The binder, a nanobody, covers a patch of capsule biosynthesis phosphatase where a helical surface meets a short loop and a β-strand. The patch mixes hydrophobic side chains with polar and acidic ones, and the strand offers backbone groups for hydrogen bonding.

Target sequence: MKNLVIDLDYTICTPYENEDQVEDPALKYSQAAPIPDVIKKICEYKKNGFHITIHTSRNMRTYNGDVSAIIKNTLPIITEWLERHKVPYDAIVVGKPWCGNDGFYVDDKAIRPSEFRDLSYDQITELLNKEKI

Starting nanobody: EVQLVESGGGLVQPGGSLTLSCAASGFTVSSNYMAWYRQAPGKKRELVAGVLTNGTKKYMDSVKGRFTISRDNAKNSVYLQMNSLRAEDTAVYYCAALPFTTSNILLKYWGQGTLVTVSS

In silico complex, binder last:
Amino acid sequence: MKNLVIDLDYTICTPYENEDQVEDPALKYSQAAPIPDVIKKICEYKKNGFHITIHTSRNMRTYNGDVSAIIKNTLPIITEWLERHKVPYDAIVVGKPWCGNDGFYVDDKAIRPSEFRDLSYDQITELLNKEKI
Amino acid sequence: EVQLVESGGGLVQPGGSLTLSCAASGFTVSSNYMAWYRQAPGKKRELVAGVLTNGTKKYMDSVKGRFTISRDNAKNSVYLQMNSLRAEDTAVYYCAALPFTTSNILLKYWGQGTLVTVSS
Repeated sequence: MKNLVIDLDYTICTPYENEDQVEDPALKYSQAAPIPDVIKKICEYKKNGFHITIHTSRNMRTYNGDVSAIIKNTLPIITEWLERHKVPYDAIVVGKPWCGNDGFYVDDKAIRPSEFRDLSYDQITELLNKEKI
Repeated sequence: EVQLVESGGGLVQPGGSLTLSCAASGFTVSSNYMAWYRQAPGKKRELVAGVLTNGTKKYMDSVKGRFTISRDNAKNSVYLQMNSLRAEDTAVYYCAALPFTTSNILLKYWGQGTLVTVSS
């Protein structure tokens, strides 16, 4: 099974950074700038038979982990934005744990957005193989 | 099991009207993102109209003022009213939904499609 699981904020888009209006998620996220080279890569992977899953921590802090509130208030903005910018997707998974300001993810299947944008599938496979013991 | 069943497609003359229906089972339409897409031969599938989880309706520019999406919660169905039909509206129309399958995973589901042909 070929599954591309990809983050949304700072990976596919750049949220509109207006620090004092963080309380209005619709403004911050509806105006997020697309990252065209990442979207192009997603389209290439979809064309090559990948299932595309958007996995996001968006608004986990805002709603204190309340997935129902995220689905009610955040998901409409996510779906509208993805459709407007023609990002293909087969699934959306909300409720990704947020790392906080000073945290990060560790995963043997993970690459950085710049690696996804810049590397071929074969180069990504080679990079990931270096984590095998 | 989530299922979406479209009906109401057919042959219609330019300027005519059709109502497409999408009967949903396995989830309730009232709490979920529901959408109509279409795919013309040789083209990518494109969003036509959607009703968001908060009730907001969105339409592609070329159908605004002509098409109306609606829900019928009692019949667990979504409709697409298509008026002032044009030849470029000819396509297979698909109902789509993004319902809960678990508390935080939203899988996109598709109906099998219903053909709309607009021809003189």

All structures and binding effects described here come from computation, not experiment. Residues are numbered sequentially along each chain rather than by an antibody scheme. Each step mutates the reference, meaning the best nanobody so far, and is compared with it.

## Step 1: L106W

In CDR3, L106 rests against target I71 and forms a backbone hydrogen bond with target I92. With tryptophan here, predicted affinity is lower. No reliable bound structure emerges, so crowding by the larger ring is only a possible explanation.

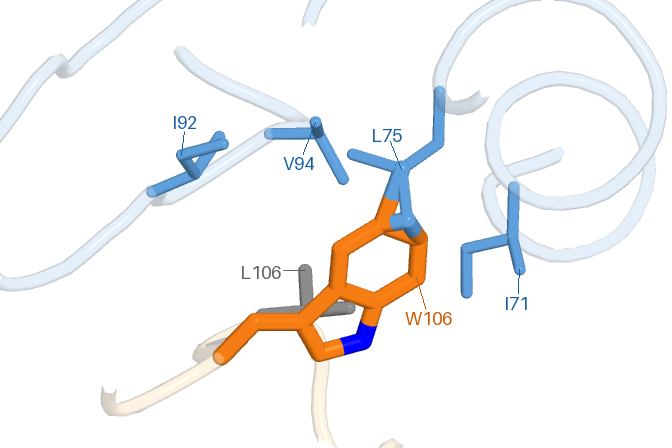
L106W beside target I71, L75, I92 and V94, with the old side chain gray, the new one orange and target residues blue. Only one of the repeated predictions is pictured each time, with dashes for its possible hydrogen bonds; the description keeps to bonds found in a majority of the models.

## Step 2: Y33N

Y33, in CDR1, only grazes target T79, E83 and Y89. Replacing it with asparagine is predicted to be harmful. The mutant's placement is uncertain, and such light contacts do not readily explain the loss.

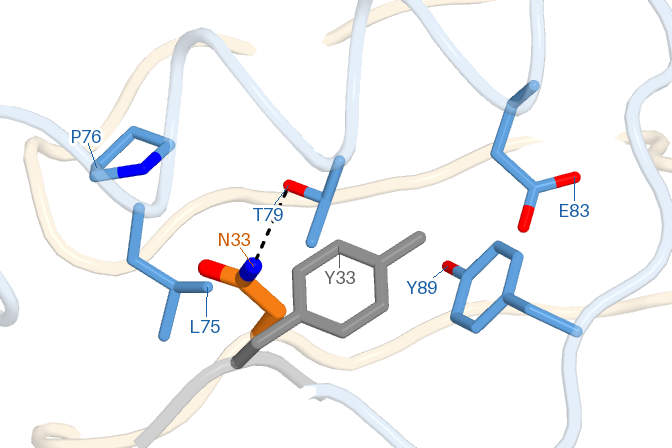
Y33N with target L75, P76, T79, E83 and Y89.

## Step 3: L106Y

Tyrosine now replaces L106, the CDR3 residue touching target I71 and I92. The predicted effect is negative, and the complex cannot be modelled with confidence. Together with L106W, this suggests that aromatic rings fit poorly beside the target strand.

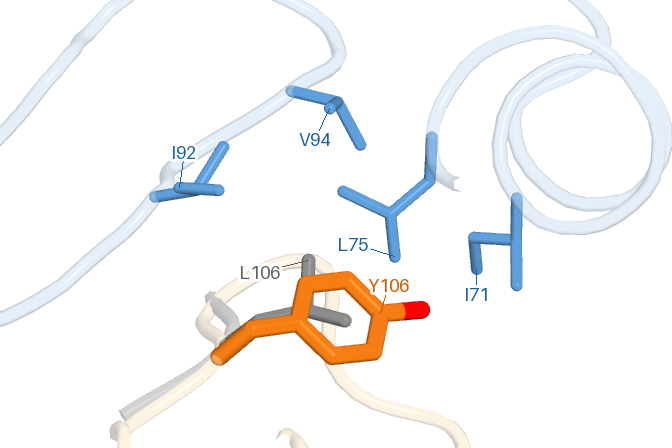
L106Y with target I71, L75, I92 and V94.

## Step 4: K108H

K108 in CDR3 forms a salt bridge with target E83, lies against target Y89 and D90, and pairs its backbone with that of D90. Histidine is expected to hurt. Its contacts are unresolved, but a short, mostly neutral ring may lack the reach or charge of lysine.

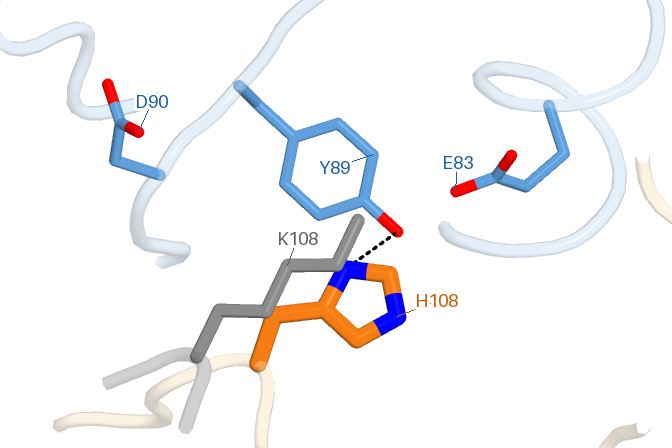
K108H with target E83, Y89 and D90.

## Step 5: K108N

The same lysine, which spans target E83, Y89 and D90, becomes asparagine. Predicted affinity is lower, again without a trustworthy structure. Both replacements sacrifice length and charge together, so they cannot tell us which matters more.

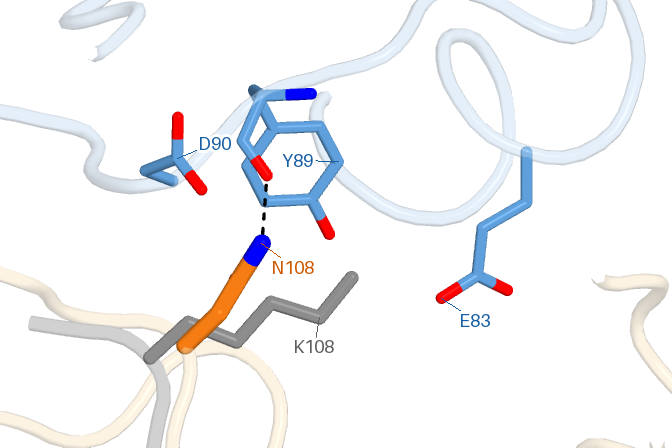
K108N with target E83, Y89 and D90.

## Step 6: N54Y

N54 in CDR2 sits against target P76. Tyrosine is predicted to be harmful, leaving the starting design as the reference. No dependable binding arrangement is found; the ring may be too bulky for this spot on the helix.

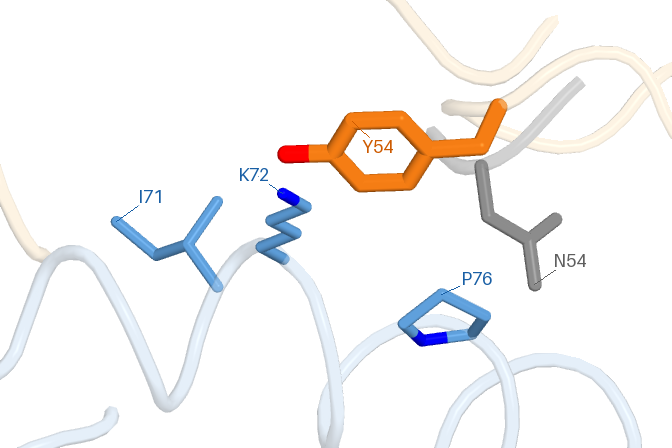
N54Y with target I71, K72 and P76.

## Step 7: F100L

F100 in CDR3 leans on target I71. With leucine, predicted affinity is much higher, and this variant becomes the reference.

L100 still touches target I71, while its neighbours adjust. Binder L98 trades target L75 for Y89, binder L106 gains packing against target I92, and binder N104 leaves target V67. The smaller hydrophobic side chain plausibly lets CDR3 settle more closely along the strand.

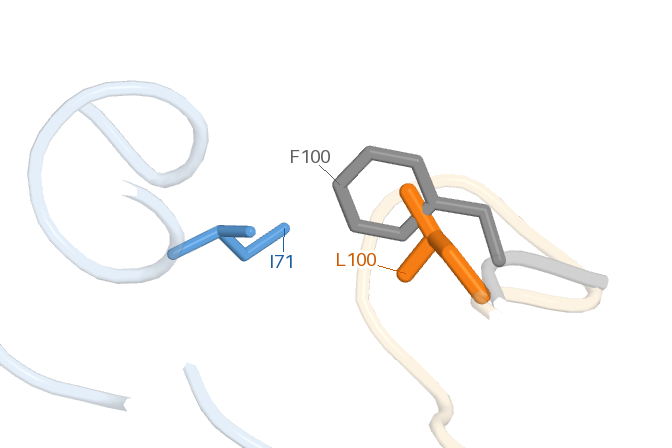
F100L with target I71.

## Step 8: L98F

L98 in CDR3 now nestles against target Y89 and I92. The predicted effect of phenylalanine is strongly negative, so leucine stays. The new contacts cannot be assigned reliably, though a rigid ring may overfill a space that suits a branched side chain.

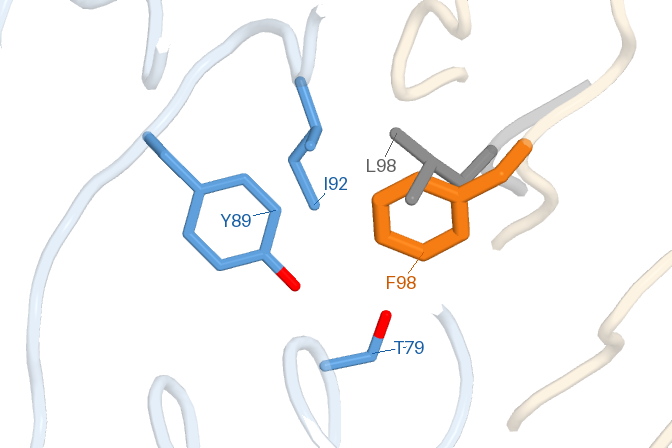
L98F with target T79, Y89 and I92.

## Step 9: T53Q

T53 in CDR2 scarcely reaches target I71 and P76. With glutamine, the modelled interface improves greatly, and T53Q joins F100L in the reference.

Q53 lies against target L75 and P76 and hydrogen-bonds to target T79. Binder L52 also meets that threonine, although binder L98 loses target I92. Glutamine probably works because its methylene groups cover hydrophobic surface while carrying the amide to a polar partner.

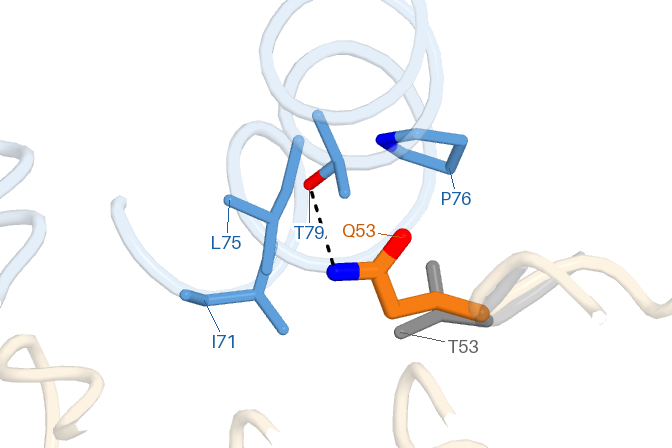
T53Q with target I71, L75, P76 and T79.

## Step 10: Y33T

In the current reference, Y33 of CDR1 presses against target T79 and E83. Threonine is expected to hurt badly and is not kept.

T33 makes no lasting contact with the target. Binder L52 shifts from target T79 to P76, binder Q53 loses that proline, and framework L47 gains target E83. Both small replacements of Y33 fare poorly, suggesting that its ring reaches the helix and helps position CDR2.

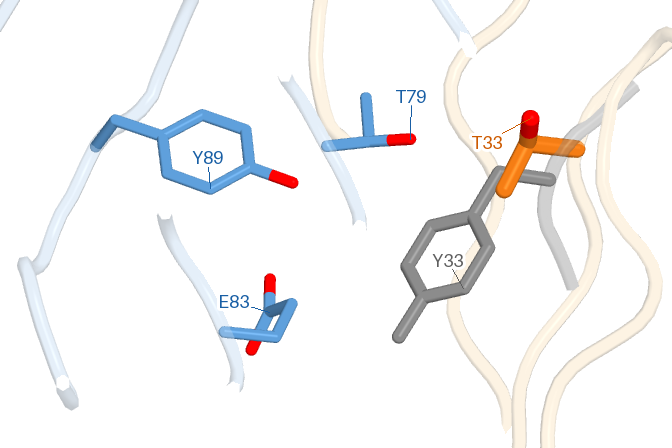
Y33T with target T79, E83 and Y89.

## Step 11: L52N

L52 in CDR2 covers target T79 and E80. When it becomes asparagine, the modelled interface deteriorates sharply.

N52 touches target P76 and hydrogen-bonds to its backbone and to target T79. However, binder Y33 loses target T79, and binder L100 loses target I71. Burying an amide costs its interactions with water, and the new bonds apparently do not repay that cost and the lost packing.

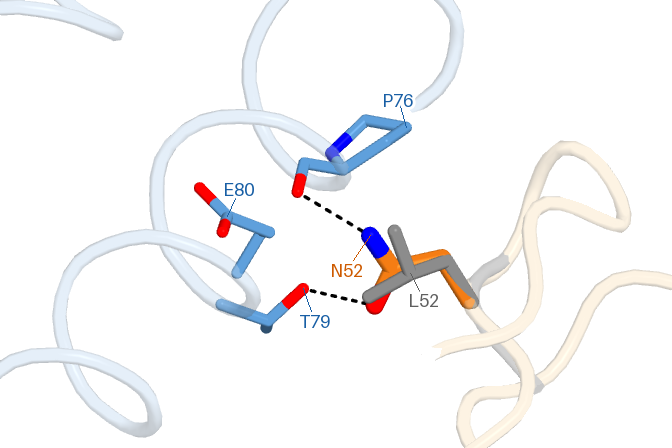
L52N with target P76, T79 and E80.

## Step 12: N54W

Tryptophan replaces N54, the CDR2 residue resting on target P76. Predicted affinity is far lower.

W54 spreads across target N73, P76 and I77 and donates a hydrogen bond to the backbone of target K72, so the contacts alone do not explain the result. Taken with N54Y, it suggests that this loop position prefers a compact residue.

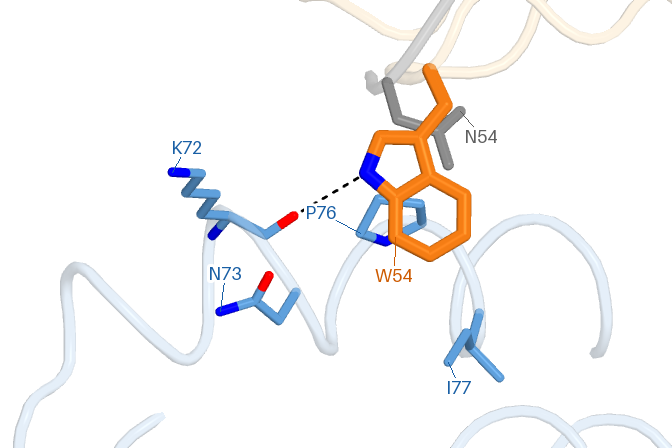
N54W with target K72, N73, P76 and I77.

## Step 13: N104L

N104 in CDR3 touches target V94 and hydrogen-bonds to its backbone through both main chain and side chain. The mutation to leucine has a negative predicted effect, and the reference is unchanged.

L104 keeps the packing and main-chain bond and adds contact with target V67. It cannot make the side-chain hydrogen bond, which seems to be worth more than the extra hydrophobic contact.

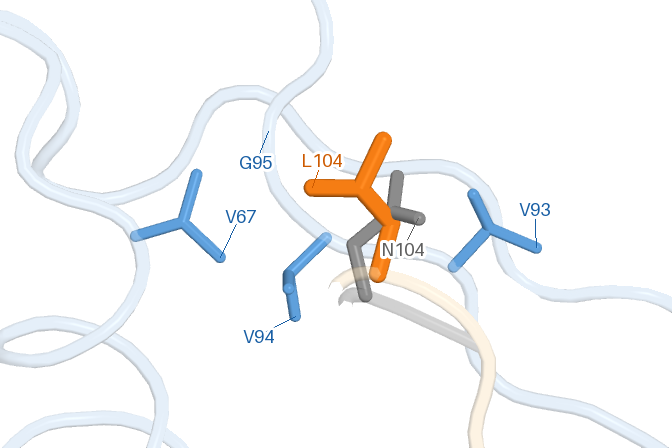
N104L with target V67, V93, V94 and G95.

## Step 14: K58L

K58 in CDR2 lies alongside target E80. Leucine is predicted to be helpful, and K58L enters the reference.

L58 contacts target E80 and E83. That second glutamate gains a hydrogen bond from binder Y33 and loses its salt bridge with binder K108. K58 had no salt bridge of its own, so leucine may cover the glutamates' carbon atoms better without sacrificing a close charge pair.

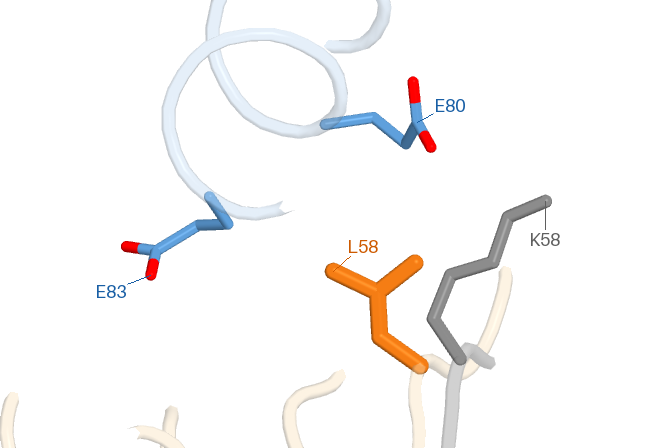
K58L with target E80 and E83.

## Step 15: L106H

L106 in CDR3 now fits against target L75 and I92, still bonded to the backbone of I92. With histidine, the modelled interface deteriorates.

H106 retains these contacts and adds target I71, but binder N104 loses its packing and hydrogen bonds with target V94. Every ring tried here ranks below leucine, perhaps because rings disturb how CDR3 aligns with the strand.

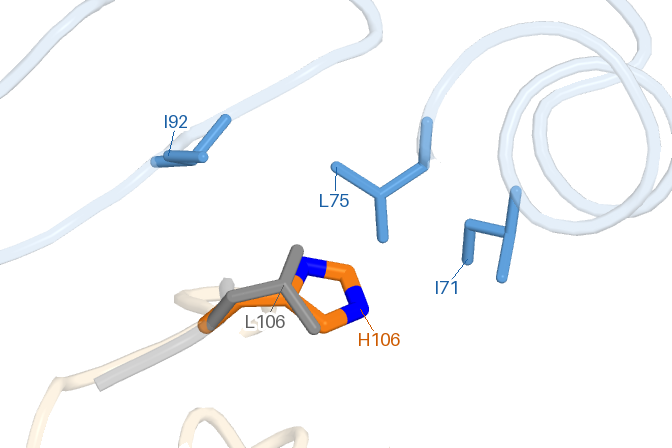
L106H with target I71, L75 and I92.

## Step 16: L58Y

L58, the CDR2 residue spanning target E80 and E83, becomes tyrosine. This is expected to hurt, so leucine remains.

Y58 touches only target E83, which regains its salt bridge with binder K108 and loses its hydrogen bond with binder Y33. Covering both glutamates while preserving the Y33 bond appears to be the better arrangement.

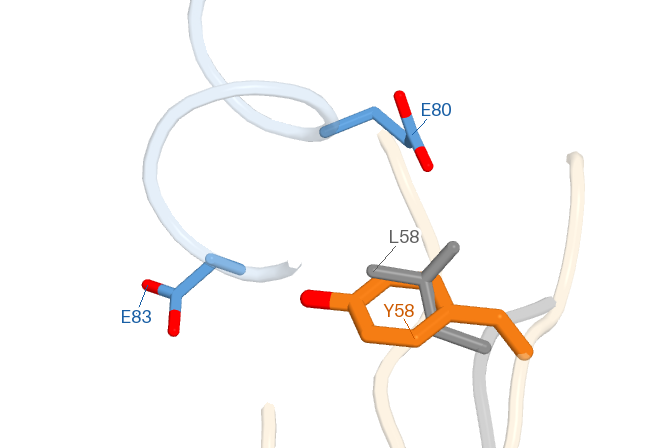
L58Y with target E80 and E83.

## The resulting design

The best design carries F100L, T53Q and K58L. Its interface is modelled with confidence, and its predicted affinity is much higher than that of the start.

Final nanobody: EVQLVESGGGLVQPGGSLTLSCAASGFTVSSNYMAWYRQAPGKKRELVAGVLQNGTKLYMDSVKGRFTISRDNAKNSVYLQMNSLRAEDTAVYYCAALPLTTSNILLKYWGQGTLVTVSS

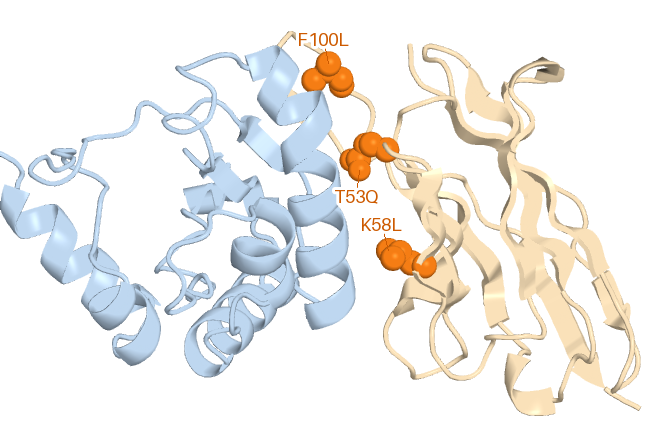
The final complex, with the target pale blue, the binder pale orange and the side chains that differ from the start as orange spheres.

## What this target wants

Along the target's loop and strand, the predictions favor a CDR3 whose backbone pairs with the target's: binder N104 with V94, L106 with I92, and K108 with D90. Binder I105 adds packing against target V93. The preferred side chains are a hydrogen-bonding amide at 104, a long lysine at 108, even without its salt bridge, and leucine at 98, 100 and 106. L100 is not among the final design's main contacts, so its benefit may be indirect.

On the helix, the predictions favor hydrophobic binder L52, far-reaching polar Q53 and compact N54 around target L75, P76, T79 and E80. Target E83 is best surrounded by hydrogen-bonding tyrosines at binder positions 33 and 37 and leucines at 47 and 58.

The predictions argue against aromatic rings at binder positions 54, 58, 98, 100 and 106, shorter residues at 33 and 108, asparagine at 52 and leucine at 104. Added contacts alone are a poor guide: the favored side chains fit their own sites while keeping their neighbours well placed.